Design review: a minibinder against the thioesterase YigI

The target is the bacterial medium/long-chain acyl-CoA thioesterase YigI.

Target sequence: MMVNEQFEMGRKALRAQAFSQLVGAELIAFDSGHVTLEIPIRDALLQQNGFVHGGVLSYAADNALTFVGGSVLGPNVLTSEYKINYLKPGIGDRLVAYGSVVYAGKRQAVCRCDVYVIAEDKADALCATAQGTIVTFESGGADTQAH

Starting binder sequence: SLADLAPHLQHHIERFKERVRELEEIIAENGGEDNEEERKEIAFLRELIAKFERRKEKVERQMAAEAQQ

Structure prediction before any mutation:
């Protein structure tokens, strides 16, 4: 897997997240202002009715928002807040979270994420959409928090 | 929305194509020797381009179908 420097840093950051490894998330594309995160759907991610668990949709959106905010603000970022709308049941083979930047300032970015479910023989379905605020944390002061 | 998705996919396609061109220039400057890592990256990027182009085409067909409803 070959990448530019930013993409490699993003893949390393994702690998360092134990929960992302548990979920099986993959960073497919990552550059300034755009991210694509994918999750193969497997039985462990399903809720009792066979749909992707809402928590997994929230994870996909939250992580995509944080990554795409970091792409324009730098690596020391946190999600301050976000809102998610669950639109359709997640039924299919893979989730794909598309993150993009709505606004970028020096210490904050407003980002959005659309989460699709895809399957080989079906139209892509928008199963969740989110918008949130990503903020930097103490980069020039005495305290610095790891992401 | 689907209307935002096609431009998002196109953005990544263009960035991947730019990177391929950069790597091809590096290989040309070196005379094509000892560039195994660059060639591996080009091959990987071309696979991503094809994947994103197919996904974009699917999205565009989907948008065209929805506009006719």
């Amino acid at each position: 897997m070959m990448v530019n420097e930013q993409f490699e840093m993003g893949r390393k950051a994702l690998r360092a997240q134990a929960f992302s490894q548990l979920v099986g998330a993959e960073l497919i594309a990552f550059d300034s202002g755009h991210v694509t995160l994918e999750i193969p759907i497997r039985d462990a991610l399903l809720q009792q009715n066979g749909f992707v668990h809402g928590g997994v949709l929230s994870y996909a959106a939250d992580n995509a928002l944080t990554f795409v905010g970091g792409s324009v603000l730098g690596p020391n970022v946190l999600t301050s807040e976000y809102k998610i709308n669950y639109l359709k049941p997640g039924i299919g083979d893979r989730l794909v979270a598309y993150g993009s930047v709505v606004y970028a300032g020096k210490r904050q970015a407003v980002c959005r994420c659309d989460v699709y479910v895809i399957a080989e023989d079906k139209a892509d379905a928008l199963c969740a959409t989110a918008q949130g605020t990503i903020v930097t944390f103490e980069s020039g002061g005495a305290d610095t928090q790891a992401h | 929305s689907l209307a935002d998705l096609a431009p998002h996919l196109q953005h990544h396609i263009e960035r991947f194509k730019e990177r391929v061109r950069e790597l091809e220039e590096i290989i040309a400057e070196n005379g094509g020797e000892d560039n195994e890592e660059e060639r591996k990256e080009i091959a990987f990027l071309r696979e991503l381009i094809a994947k994103f182009e197919r996904r974009k085409e699917k999205v565009e067909r989907q948008m065209a179908a929805e506009a006719q409803q």

Every structure and outcome here is a computer prediction, and none rests on a binding measurement.

Step 1. The binder mutations S1->D/K51->L/F52->E change the N-terminal residue and two neighbours in helix 2. The starting design has no reliably placed position on the target, so the old residues have no contacts to report. The variant scores below the start. It also lacks a dependable pose, which leaves no structural explanation, and the starting design remains the current lead.

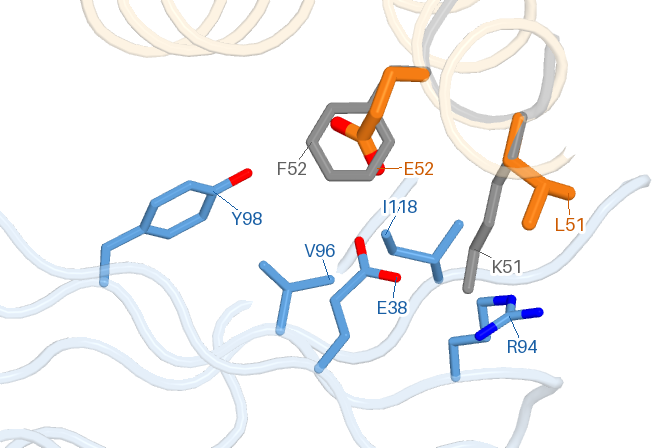
K51->L/F52->E near target E38, R94, V96, Y98 and I118, with the old binder overlaid on the new pose, old side chains in gray, new ones in orange and target residues in blue. These views use one predicted model apiece and draw its polar contacts as dashes; some don't hold up in repeat predictions, and the text doesn't count them.

Step 2. H11->T/K51->R puts a small polar residue in helix 1 and exchanges one positive side chain for another in helix 2. Neither old residue has an established partner. Predicted affinity decreases. The binder's placement is still uncertain, so the loss cannot be traced to a contact, and both mutations are dropped.

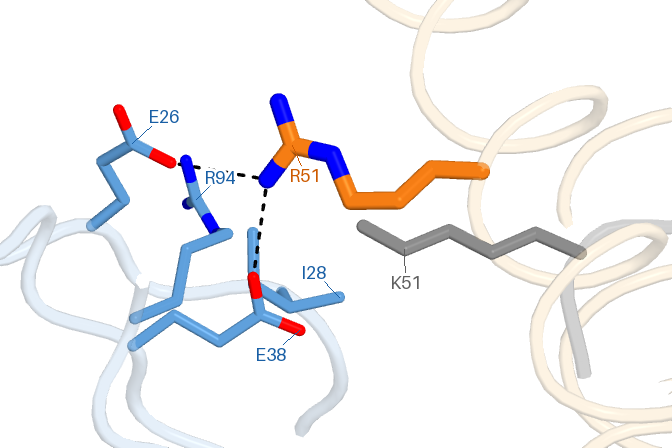
K51->R beside target E26, I28, E38 and R94.

Step 3. L5->F/R19->A/E41->M enlarges one side chain in helix 1, trims another, and removes a negative charge from helix 2, again at positions with no known contacts. This variant is predicted to bind more tightly and becomes the current lead. It adopts a credible pose, with binder F5 lying against the target's strand residues V96, Y116 and I118 and making a backbone hydrogen bond to Y116. Binder A19 and M41 touch nothing consistently. F5 is the visible contact, but this step alone cannot show which mutation is responsible.

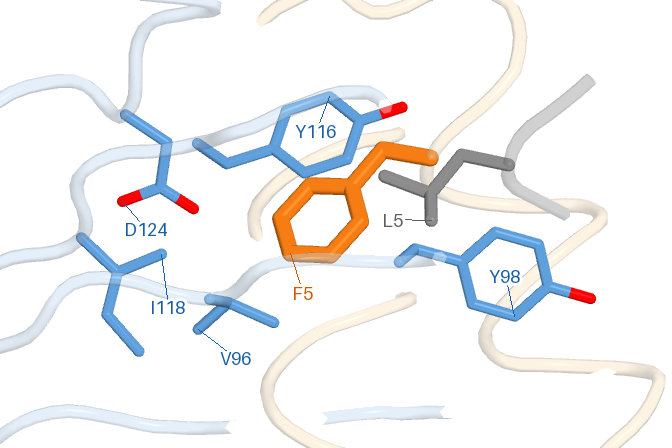
L5->F among target V96, Y98, Y116, I118 and D124.

Step 4. H8->D replaces a helix 1 histidine that rests on target Y98. Predicted affinity is essentially unchanged, and the mutation is not kept. D8 hydrogen bonds to target H34 instead. Nearby, binder L2 gains a backbone hydrogen bond to target Y116 and leaves D124, while binder F5 shifts from target Y116 to D114. The gains and losses appear to cancel.

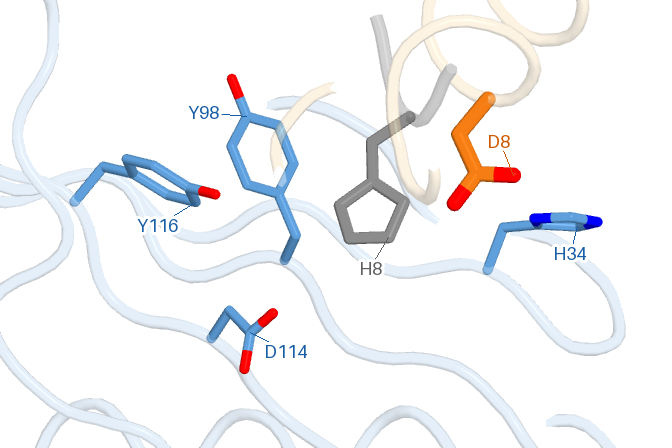
H8->D with target H34, Y98, D114 and Y116.

Step 5. F16->W enlarges a helix 1 ring that sits against target A29. The variant scores about level with the current lead, which stays in place. W16 touches the same alanine, and binder M41 and F44 pick up contacts with target N4 and F7. There seems to be room for the larger ring, but no new partner to reward it.

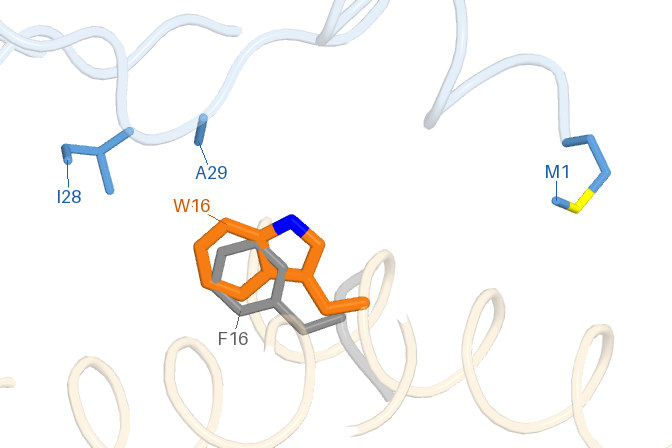
F16->W next to target M1, I28 and A29.

Step 6. R15->M/E22->T/L45->Q alters both helices. In helix 1, R15 forms a salt bridge with target D31, whereas binder E22 and L45 have no persistent contact. Predicted affinity decreases sharply and the mutations are discarded. The model can no longer place the binder with confidence. Leaving D31 without a polar partner is a plausible cause, though the other two mutations may contribute.

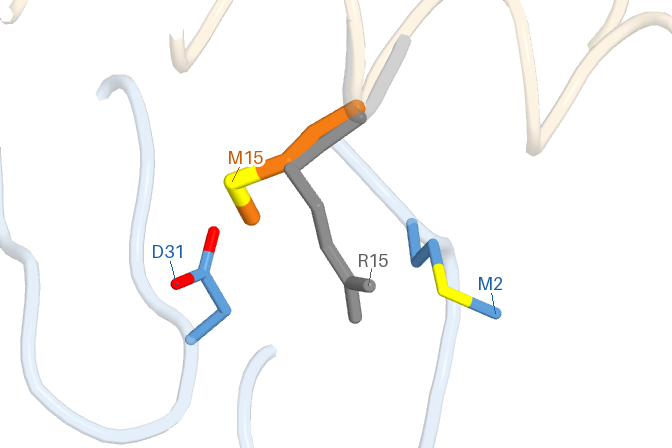
R15->M near target M2 and D31, with the variant overlaid on the earlier design's pose.

Step 7. L2->K introduces a charge at the start of helix 1, where leucine nestles against target Y116, D124 and A125. The variant scores far below the current lead and is rejected. No reliable pose survives this single mutation. Although target D124 is acidic, the site probably needs a compact hydrophobic group to cover Y116 more than it needs a flexible cation.

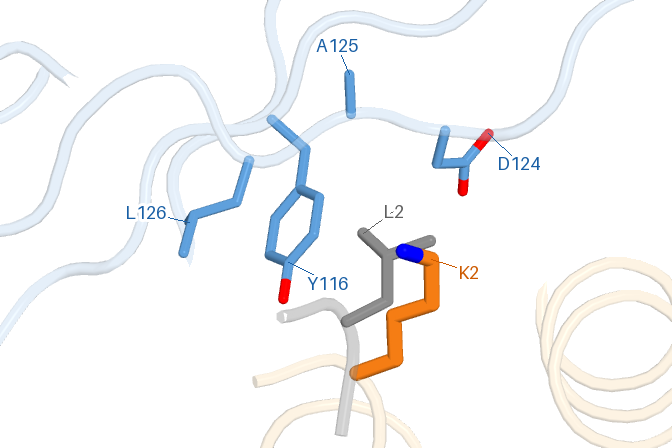
L2->K beside target Y116, D124, A125 and L126.

Step 8. Q62->M acts near the end of helix 2, where glutamine leans on target A123 and hydrogen bonds to the backbone of D124 in the same loop. The design is predicted to bind much more weakly, so Q62 stays. The pose becomes uncertain. Methionine is similar in length but lacks the amide, which suggests that this loop prefers a neutral polar partner.

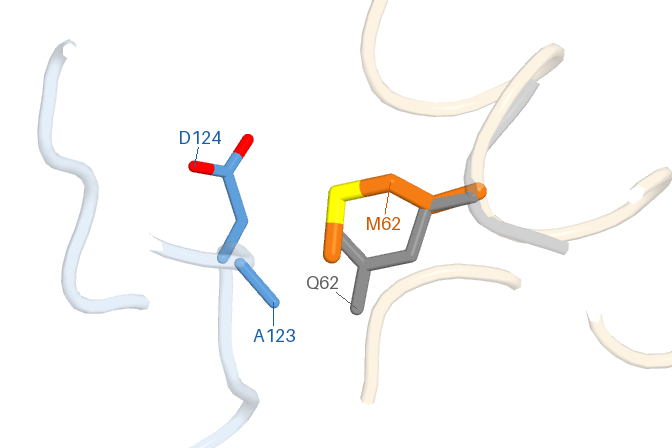
Q62->M near target A123 and D124, with the variant overlaid on the earlier design's pose.

Step 9. R15->I/E22->D/L48->I replaces the arginine paired with target D31, shortens a glutamate with no steady partner, and reshapes a helix 2 leucine that only grazes target I28. The result scores well below the current lead and is set aside, again without a trustworthy pose. As in step 6, a hydrophobic residue at binder position 15 accompanies a large loss. Both steps also change binder E22 and a helix 2 leucine, so the case against it is circumstantial.

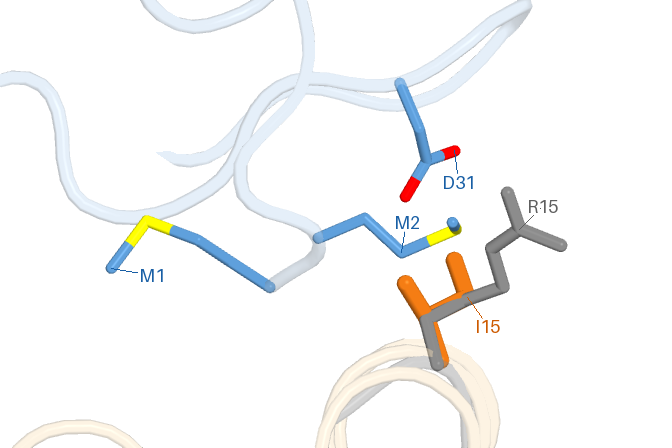
R15->I near target M1, M2 and D31, with the variant overlaid on the earlier design's pose.

Step 10. F52->L/Q62->K changes two helix 2 residues: F52 rests on target I28, and Q62 holds the target loop at A123 and D124. A large decrease in predicted affinity follows, and neither mutation is retained. The binder loses its defined placement. Leucine may cover I28 less well and lysine may be a poor substitute for the amide, but their effects cannot be separated.

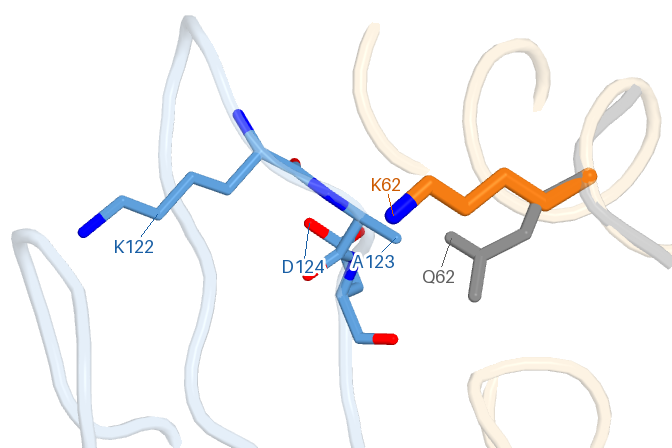
Q62->K near target K122, A123 and D124, with the variant overlaid on the earlier design's pose.

Step 11. F5->L restores the original helix 1 residue in place of the ring that contacts target V96, Y116 and I118. The design is predicted to bind much more tightly and becomes the current lead. L5 lies against target Y98 and Y116. Binder S1 and L2 gain backbone hydrogen bonds to target D114 and Y116, respectively, and binder H8 reaches target H34. Binder D4 also moves away from the like charge of target D114. The smaller side chain probably lets the N-terminus settle against the target strand, so the gain in step 3 likely came despite the phenylalanine.

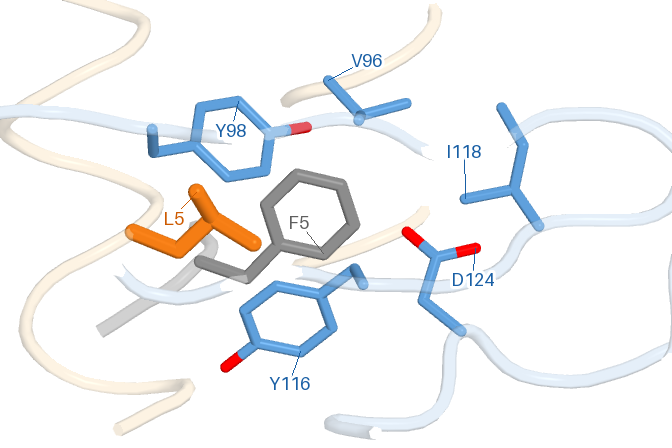
F5->L among target V96, Y98, Y116, I118 and D124.

Step 12. Q62->R places a long, positive side chain where glutamine touches target A123 and bonds to the backbone of D124. Predicted affinity decreases greatly, and the current lead is unchanged. R62 keeps both interactions, and binder R55 gains a hydrogen bond to target Y98. However, binder L2 loses its packing and backbone hydrogen bond with target Y116. The local contacts do not explain the loss. The larger residue may shift the binder enough to loosen its N-terminus, which would mean that a hydrogen bond at position 62 is not sufficient.

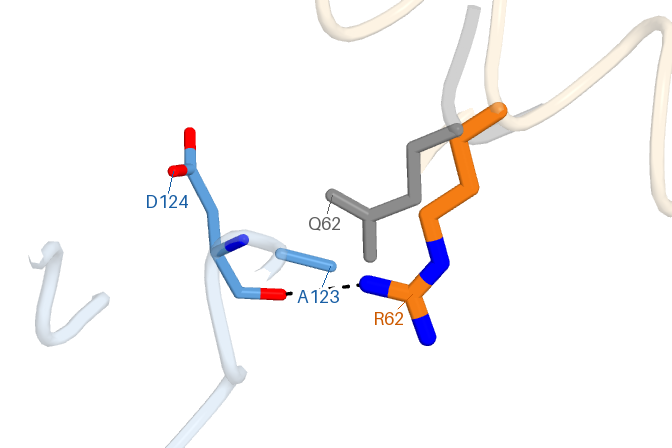
Q62->R beside target A123 and D124.

Step 13. M41->E returns a second position to its original residue. In the current lead, this helix 2 methionine lies against N4 and E8 of a target helix. The variant scores above the current lead and replaces it. E41 still touches target N4 and adds a salt bridge to target R11, which apparently outweighs its proximity to the negative E8. The binder now differs from the start only by R19->A, so that mutation alone accounts for the predicted gain over the start to this point.

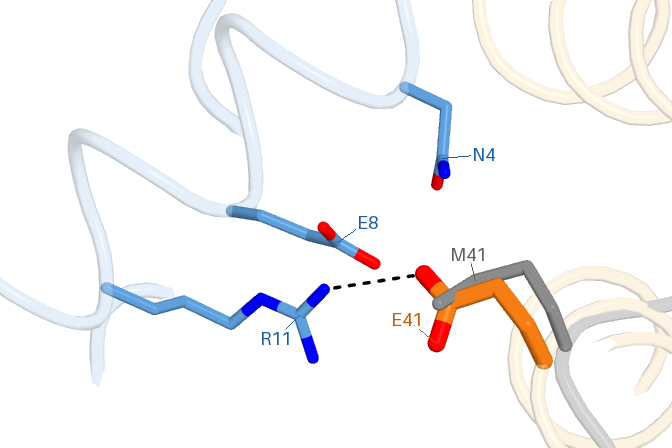
M41->E with target N4, E8 and R11.

Step 14. R15->N/F16->H changes adjacent residues in helix 1. In the current lead, R15 lies against target V3 and D31, and F16 against target F7 and A29. Predicted affinity increases, and both mutations are carried forward. N15 hydrogen bonds to D31, while H16 keeps the old ring's contacts and adds a hydrogen bond to the backbone of target I28. Binder H12 gives up its hydrogen bond to D31 and gains contact with target T36, and binder E22 bonds to the backbone of target N4. Either mutation could supply the gain, but position 15 evidently does not require a positive charge.

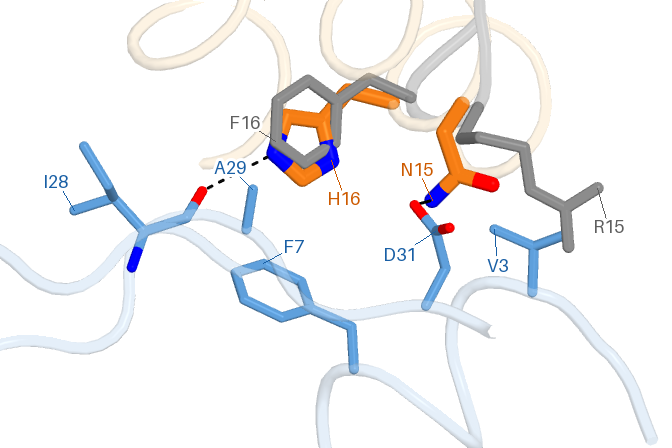
R15->N/F16->H with target V3, F7, I28, A29 and D31.

Step 15. E18->F swaps a helix 1 glutamate that touches target V3 for an aromatic residue. The variant scores about the same as the current lead and is not adopted. F18 touches the same valine, and binder E41 and R55 gain contacts with target E8 and I118. V3 alone probably offers too little surface for the ring to be an advantage.

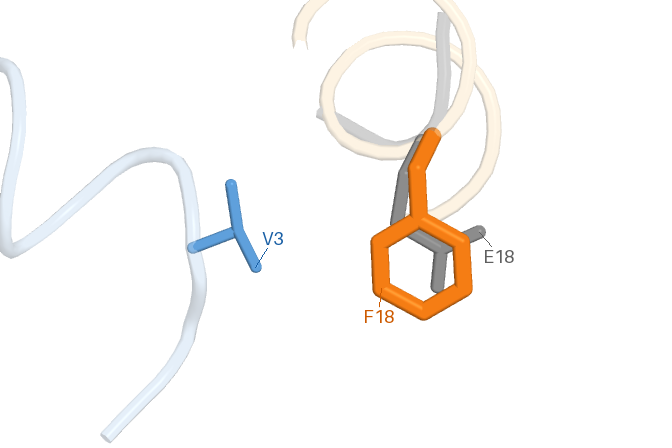
E18->F beside target V3.

Step 16. L23->S/Q62->I replaces a helix 1 leucine that only brushes target N4, along with the glutamine at target A123 and D124. The design is predicted to bind more weakly, and both mutations are dropped. S23 has no lasting contact, and I62 touches A123 but loses the hydrogen bond to D124. Binder H8 also loses its hydrogen bonds to target V35 and T36, although binder S1 gains one to target Y116. Losing the amide fits the earlier results at position 62, but L23->S may share the cost.

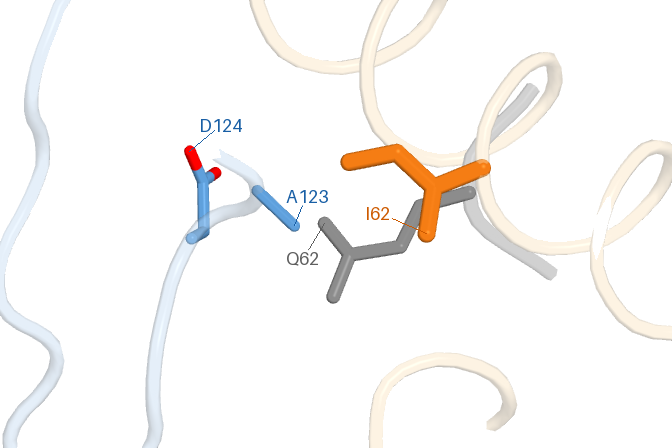
Q62->I beside target A123 and D124.

The best design overall comes from step 14. It carries R15->N/F16->H/R19->A, scores far above the start and has a confidently modelled interface.

Final binder sequence: SLADLAPHLQHHIENHKEAVRELEEIIAENGGEDNEEERKEIAFLRELIAKFERRKEKVERQMAAEAQQ

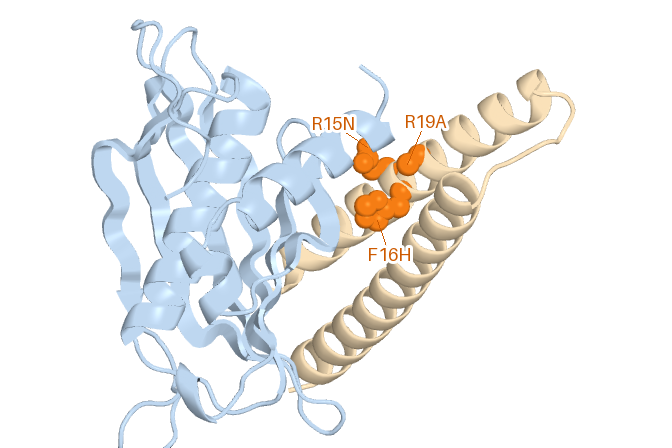
The final complex, with the target in pale blue, the binder in pale orange and the side chains that differ from the start as orange spheres.

The predictions favor a binder whose N-terminus fits closely against the target strands. Binder S1 and L2 make backbone hydrogen bonds to target D114 and Y116, while binder L2, L5 and L9 together cover target Y116 and Y98. Leucine suits positions 2 and 5, where lysine and phenylalanine, respectively, score much lower.

Further along helix 1, the favored side chains are polar. Binder H8, H11 and H12 engage the target's D31 and H34 to T36. Position 15 does well with a hydrogen bond donor for target D31, and position 16 with a ring over target F7 and A29; asparagine and histidine are the best pair tried. Position 19 prefers alanine to arginine, perhaps because it sits close against target N4.

On helix 2, binder F44, L45, L48 and F52 provide hydrophobic cover for the patch around target F7 and I28, though none is tested alone. The charges are largely complementary: binder E41 pairs with target R11, binder K51 and R55 with target E38, and binder K58 with target D124. Position 62 favors glutamine, since every variant replacing it scores lower. The predictions also argue against methionine at position 41 and, less firmly, hydrophobic residues at 15, and they give no reward for extra aromatic bulk at 16 or 18.